Biochemist: The target is subtilisin inhibitor 1, from asterids.

Target sequence: MAGEDNRAAELPQEPLPRSFDSLLGGNRGRKTWPEVVGMTGEEAKKQIEEESPGISVHIVPQNSFVTMDFRTNRVRVYVDSSGKVANAPKVG

Starting minibinder: SLKRKMLRAIRRLRRKMLRIVRANPGQMPEDEVKAHFNDALDTVENMDFSSFPSEDLLKSFMDSIEDNFRNAFAGFKDEFEAALAEALQ

Here is the predicted structure of the unmutated complex.
Amino acid sequence: MAGEDNRAAELPQEPLPRSFDSLLGGNRGRKTWPEVVGMTGEEAKKQIEEESPGISVHIVPQNSFVTMDFRTNRVRVYVDSSGKVANAPKVG
Amino acid sequence: SLKRKMLRAIRRLRRKMLRIVRANPGQMPEDEVKAHFNDALDTVENMDFSSFPSEDLLKSFMDSIEDNFRNAFAGFKDEFEAALAEALQ
Repeated sequence: MAGEDNRAAELPQEPLPRSFDSLLGGNRGRKTWPEVVGMTGEEAKKQIEEESPGISVHIVPQNSFVTMDFRTNRVRVYVDSSGKVANAPKVG
Repeated sequence: SLKRKMLRAIRRLRRKMLRIVRANPGQMPEDEVKAHFNDALDTVENMDFSSFPSEDLLKSFMDSIEDNFRNAFAGFKDEFEAALAEALQ
């Protein structure tokens, strides 16, 4: 019973990974700002700067090839063609 | 190791996404897509995973690489998510 494909149900005792960070067990600890999705990039930038003094906020168009560097005091705010925040900004 | 798993996933993602880009000529510059993946591979290869002060910060780094790709491929959102899921298997 428990060994079903039985095995498929058992084999991944955790959800299958859908992101790189889930290679560490699927937990999230990264600071994010989901509440600003749908704001203009400028509104989101202002709110993030007010909540986290000293943080560097960069507004970036989607489809951009950004640098692969990682900074603990930077947030990239990705905006769609309408200038609205397309996904939750995150530290990085 | 974790670094090896991540490098494998990025290489697999590169193969899958280049197939998609080649199948849709003119949508994205293939050479820039290749360079973007090579930048990620170089970054991960040269990163000292043991130097991160916390597991959460390491997760943030790994997630940031993924975010850079997700946003670059926003025009192929469904294909990207499928390719990423496959690359992680």

Every structure here is predicted, and every verdict on binding comes from a computed interface score rather than a measurement.

What does L2Y do to the binder?

Structural biologist: Leu2, in helix 1, rests against the target's Leu23 and Leu24. Predicted binding is essentially unchanged, so the starting design stays. Tyrosine finds no steady partner, the pose shifts, and the binder's Met6, Ala9 and Ile10 leave target Phe20.

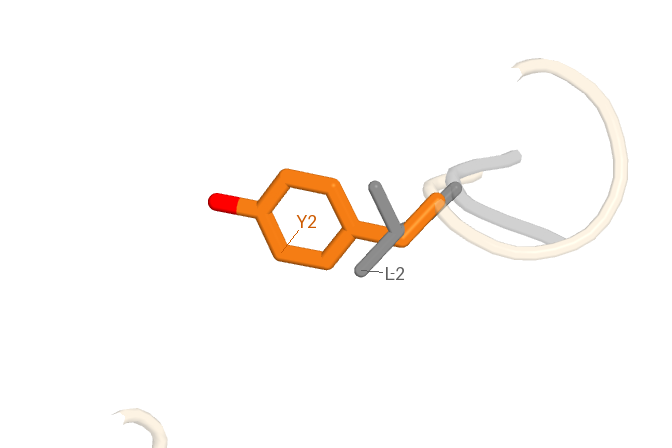
L2Y, with the old side chain gray and the new orange; target residues, blue in close-ups, are too distant to appear. In every panel, a dashed line is a polar contact in that particular model; the discussion ignores those that don't recur across predictions.

Biochemist: And D63K?

Structural biologist: Asp63, in helix 3, forms salt bridges with the target's Arg30 and Lys90, though it also lies near its Asp21. The mutant is expected to be a far weaker binder. It cannot be placed reliably, probably because lysine brings a positive charge to two others.

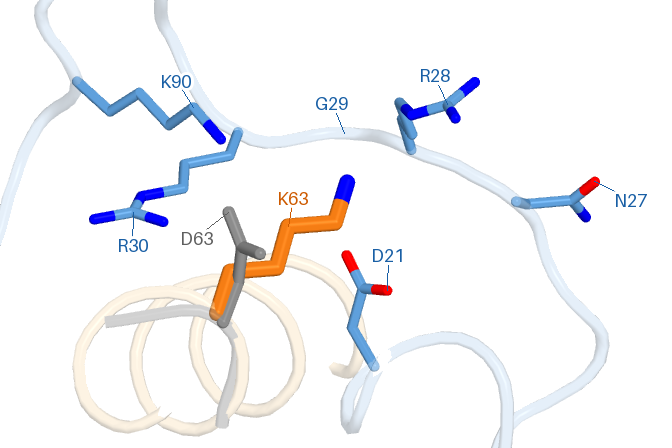
D63K, with target Asp21, Arg30 and Lys90.

Biochemist: What about N68K?

Structural biologist: Asn68, in helix 3, touches target Val66 and Met68 and hydrogen-bonds to Tyr78 and the Thr67 backbone. Predicted binding holds level, and the edit is dropped. In a shifted pose, lysine keeps the packing and bonds to the target's Asp69 backbone, perhaps offsetting repulsion from its Arg74 and Arg76.

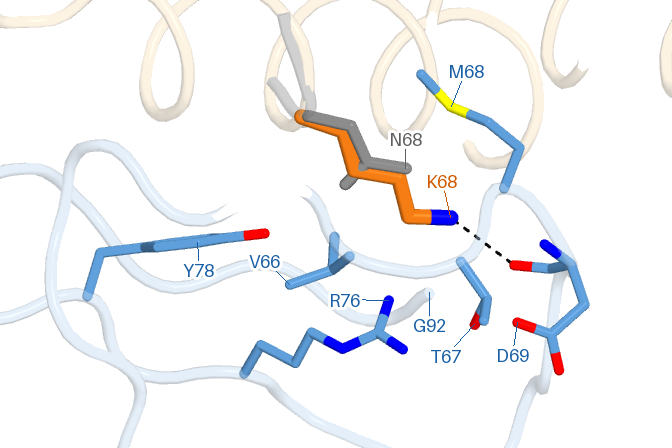
N68K, with target Val66, Met68, Asp69 and Arg76.

Biochemist: How does E32F with A72Q fare?

Structural biologist: Glu32 in helix 2 and Ala72 in helix 3 both meet target Phe65. This mutant is far inferior by the score, with no dependable pose. Larger side chains may crowd that ring, but neither edit can be singled out.

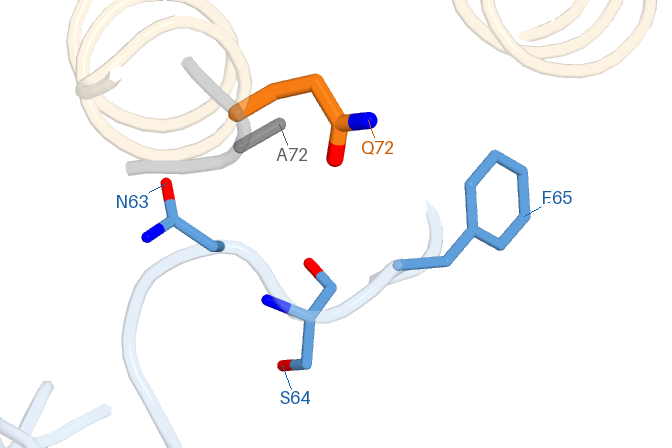
A72Q, with target Asn63, Ser64 and Phe65.

Biochemist: And D56E with F73K?

Structural biologist: In helix 3, Asp56 only grazes target Gly29, and Phe73 target Asn63. Predicted binding is greatly reduced, and the docking becomes uncertain. Such faint contacts don't explain it; losing Phe73 might disturb the binder's own core.

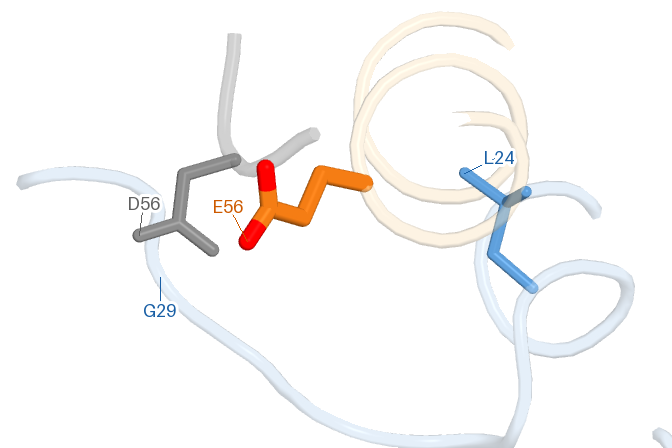
D56E, with target Leu24 and Gly29.

Biochemist: What happens with L57S and N71V?

Structural biologist: Both are in helix 3. Leu57 lies against target Phe70, while Asn71 touches the target's Tyr78 and hydrogen-bonds to its Asn87 and, backbone to backbone, Asn63. A much weaker binder is expected. No convincing complex emerges, which could reflect lost nonpolar packing, lost polar contacts or both.

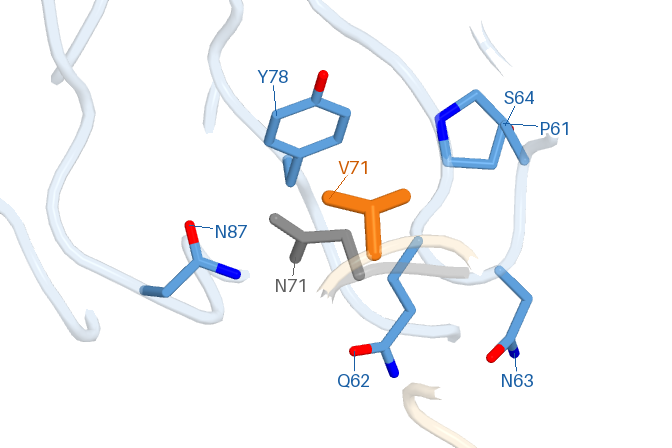
N71V, with target Asn63, Tyr78 and Asn87.

Biochemist: What about H36F?

Structural biologist: His36, in helix 2, contacts target Phe65 and Met68. Predicted binding is improved, making this the running best. Phenylalanine keeps both partners, and its nonpolar ring probably suits them better, even though binder Asn68 loses its bond to the target's Thr67 backbone.

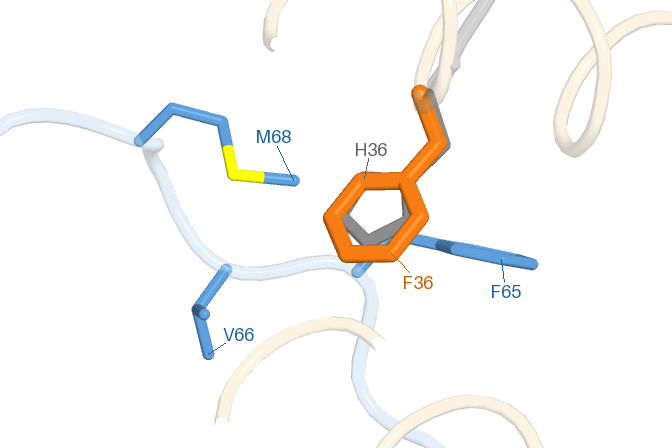
H36F, with target Phe65, Val66 and Met68.

Biochemist: On that background, what do L58T and D67E do?

Structural biologist: In helix 3, Leu58 touches target Leu24, and Asp67 pairs with target Arg30 and Lys90. The mutant is inferior by the score. Thr58 still reaches Leu24, while Glu67 touches the target's Tyr78 and Lys90 but keeps a salt bridge only to Arg30. The lost bridge may matter, though the edits aren't separated.

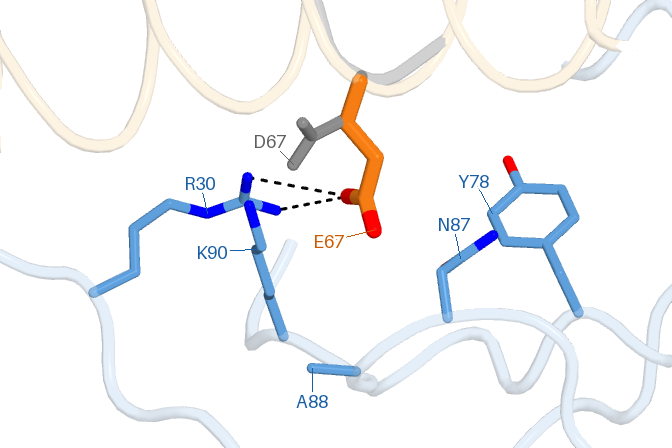
D67E, with target Arg30, Tyr78 and Lys90.

Biochemist: And D67P?

Structural biologist: This replaces the same aspartate that bridges target Arg30 and Lys90. Predicted binding is sharply reduced, leaving no trustworthy pose. Proline removes the charge and probably distorts helix 3 as well.

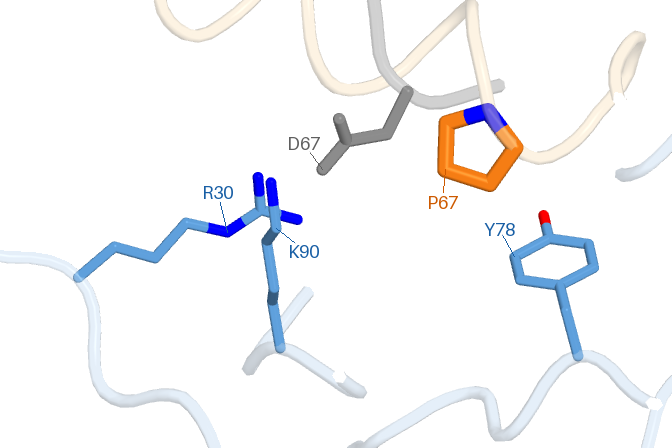
D67P, with target Arg30, Tyr78 and Lys90.

Biochemist: How about D39S with R70E?

Structural biologist: Asp39 in helix 2 leans on target Met68, and Arg70 in helix 3 brushes target Arg18. The pair is far inferior by the score. With no reliable pose and both edits made together, the cause is unclear.

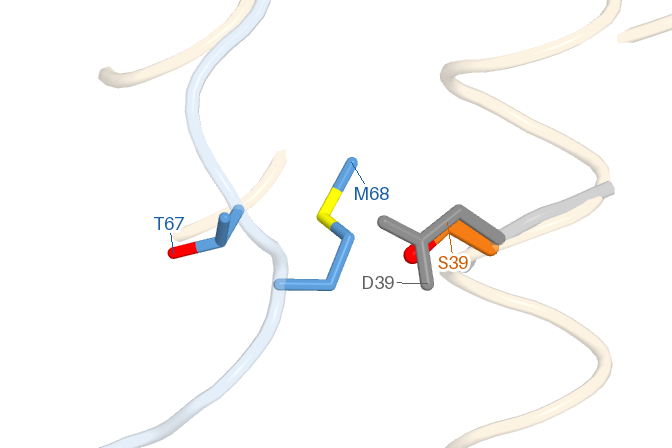
D39S, with target Thr67 and Met68.

Biochemist: What does R12L do?

Structural biologist: Arg12, in helix 1, has no consistent contact with the target. The mutant is expected to be a stronger binder, so R12L joins H36F in the running best. Leucine has no steady contact either, so the interface doesn't explain the gain; an effect on the binder's fold is possible.

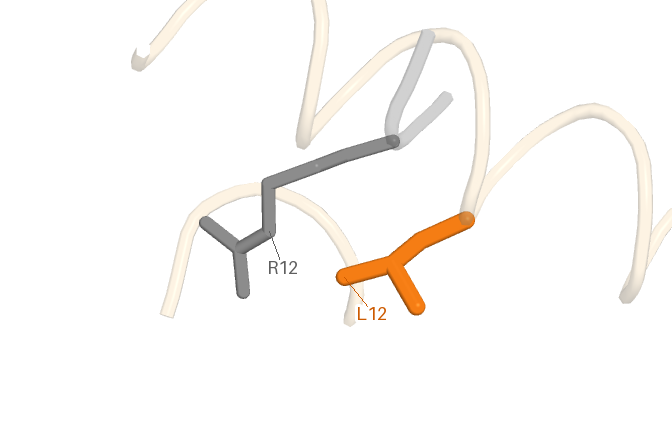
R12L, with no target residue close enough to draw.

Biochemist: And K5R?

Structural biologist: Lys5, also in helix 1, lacks a steady target partner. Predicted binding is about the same, and lysine stays. Arginine keeps the charge and likewise finds no partner.

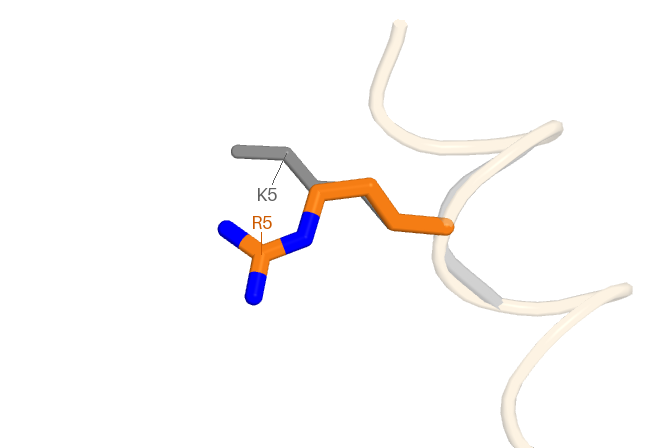
K5R, with no target residue in drawing range.

Biochemist: What about F52L?

Structural biologist: Phe52 sits in a loop, without lasting target contact. Predicted binding is reduced. Leucine makes none either, so the cause may lie in the binder's internal packing.

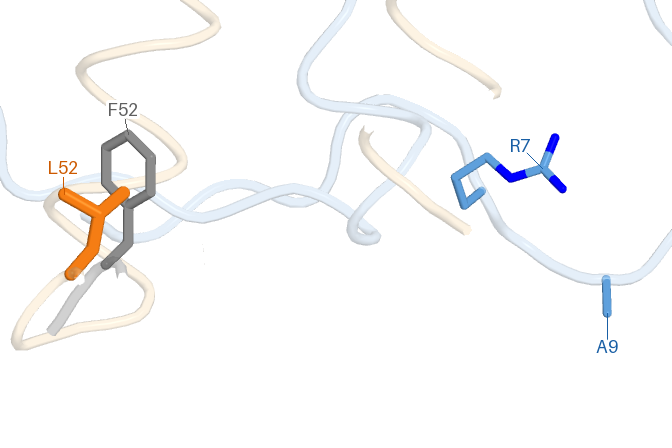
F52L, with target Arg7 and Ala9.

Biochemist: How does L84F fare?

Structural biologist: Leu84, in helix 4, presses against target Phe20. A weaker binder is expected. The new ring touches the target's Ser19 as well as Phe20, but perhaps fits the space less well than leucine.

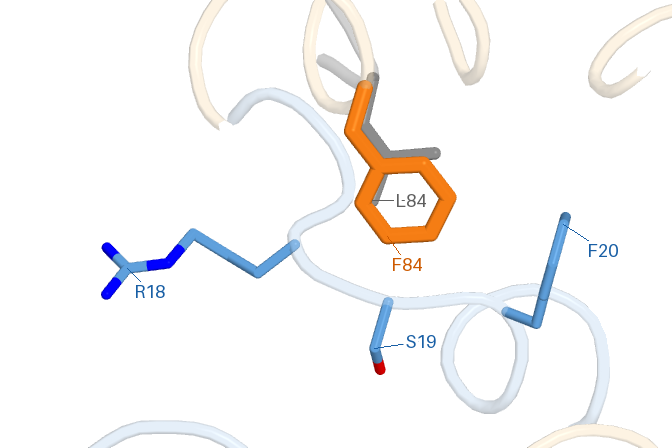
L84F, with target Arg18, Ser19 and Phe20.

Biochemist: And L58R with K59N?

Structural biologist: Both helix 3 residues touch target Leu24, and Lys59 also meets target Asn27. This mutant is superior by the score, and both edits enter the running best. Arg58 only skims Leu24, while Asn59 lies against it and hydrogen-bonds to the target backbone at Leu24 and Gly26. Binder Met6 and Leu88 also gain contact with target Leu23. The new bonds are a plausible reason, but neither edit is tested alone.

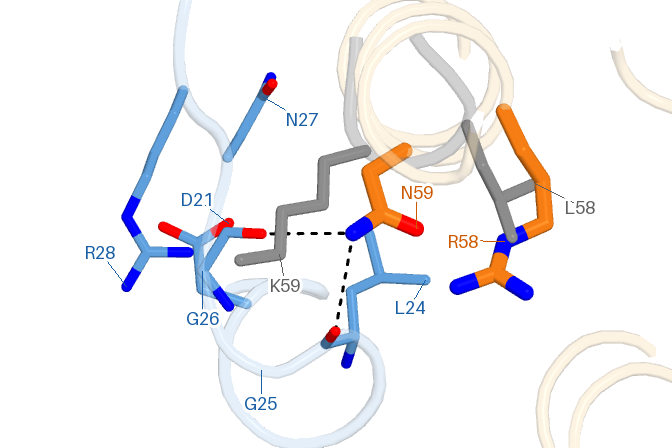
K59N and L58R, with target Leu24, Gly26 and Asn27.

Biochemist: What does D63K do on this background?

Structural biologist: Asp63 still bridges the target's Arg30 and Lys90, near its Asp21. Predicted binding is reduced. Lysine holds no steady contact, the pose moves, and helix 1 loses contacts with target Phe20, Leu23 and Leu24. Charge reversal is again the likely cause.

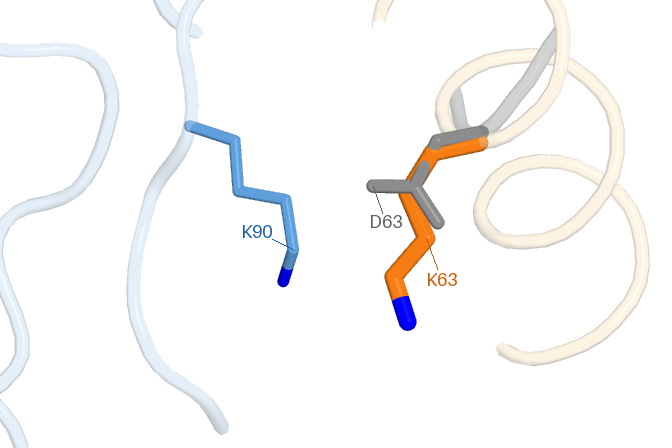
D63K, with target Lys90.

Biochemist: What about N68F?

Structural biologist: Asn68 now rests on target Val66 and Met68. The mutant is expected to be a far weaker binder. Phenylalanine keeps both and adds target Thr67, but binder Asn59 loses its bonds to the target backbone. Since flexible lysine is tolerated here in the starting design, the rigid ring may be what unsettles helix 3.

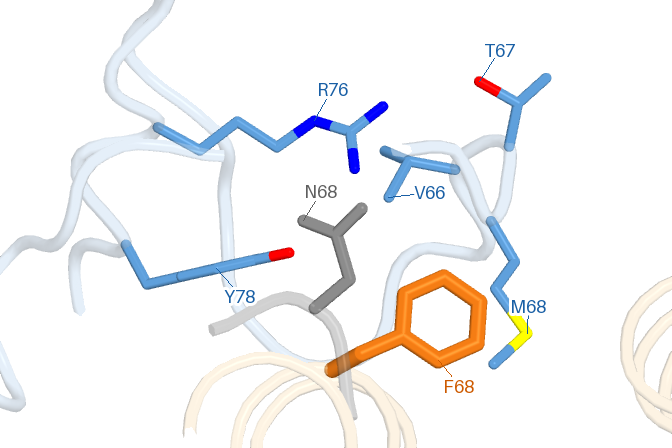
N68F, with target Val66, Thr67 and Met68.

Biochemist: And A85G?

Structural biologist: Ala85, in helix 4, scarcely reaches target Pro17. Predicted binding is effectively unchanged, so alanine stays. Glycine makes the same marginal contact, suggesting that the methyl group contributes little.

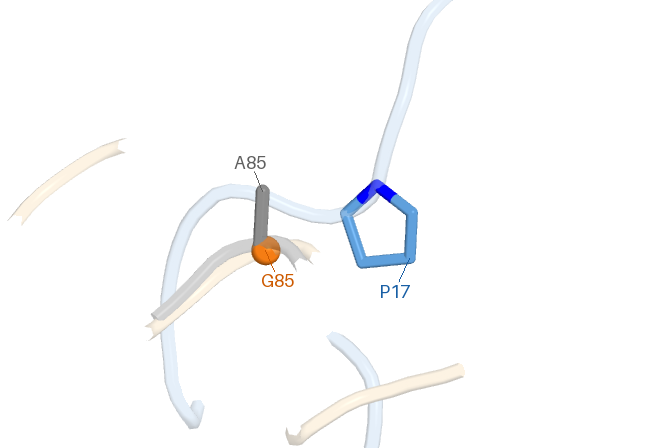
A85G, with target Pro17.

Biochemist: How about A85I?

Structural biologist: This replaces the same alanine beside target Pro17. The score is about level, and the running best stands. Isoleucine reaches the target's Leu16 and Arg18, and binder Leu88 also gains Arg18, but extra contact here seems to add little.

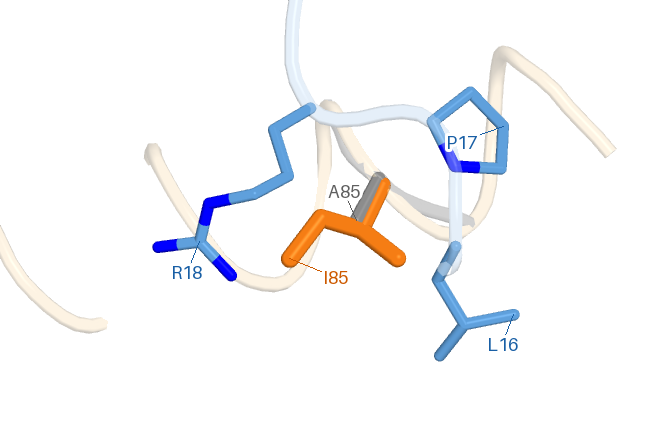
A85I, with target Leu16, Pro17 and Arg18.

Biochemist: Which design is best overall?

Structural biologist: The one carrying R12L, H36F, L58R and K59N. It is expected to be a far stronger binder than the start, and its interface is predicted with confidence.

Its sequence: SLKRKMLRAIRLLRRKMLRIVRANPGQMPEDEVKAFFNDALDTVENMDFSSFPSEDLRNSFMDSIEDNFRNAFAGFKDEFEAALAEALQ

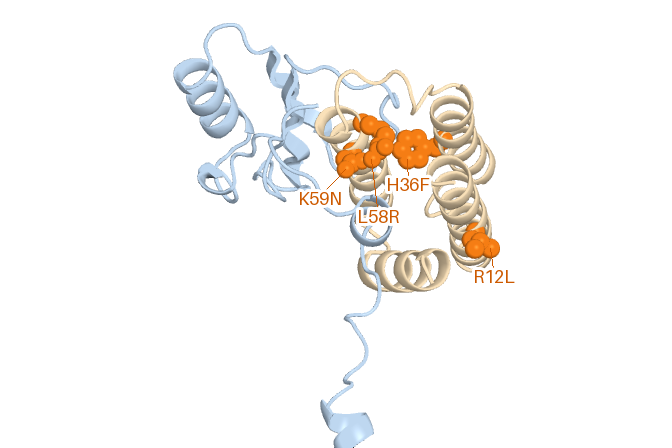
The whole final complex, with the target pale blue, the binder pale orange and the side chains that differ from the start as orange spheres.

Biochemist: So what does this target want from a binder?

Structural biologist: The predictions favor nonpolar cover for two target patches. Its Phe65, Val66 and Met68 take the binder's Phe36, which does better than histidine, with Ala40 and Ala72 alongside. Its Phe20, Leu23 and Leu24 take the binder's Leu2, Met6, Met62, Leu84 and Leu88.

Helix 3 supplies the polar contacts. There the predictions favor aspartates at binder positions 63 and 67, facing target Arg30 and Lys90. The best design also has asparagines at 59 and 71 that hydrogen-bond to the target, and leucine at 12, whose benefit the contacts don't explain.

In the binder, the predictions argue against lysine at 63, proline at 67, phenylalanine at 68 or 84, and leucine in place of Phe52. Touching more of the target is not enough: larger side chains at 68, 84 and 85 all reach new partners without improving predicted binding.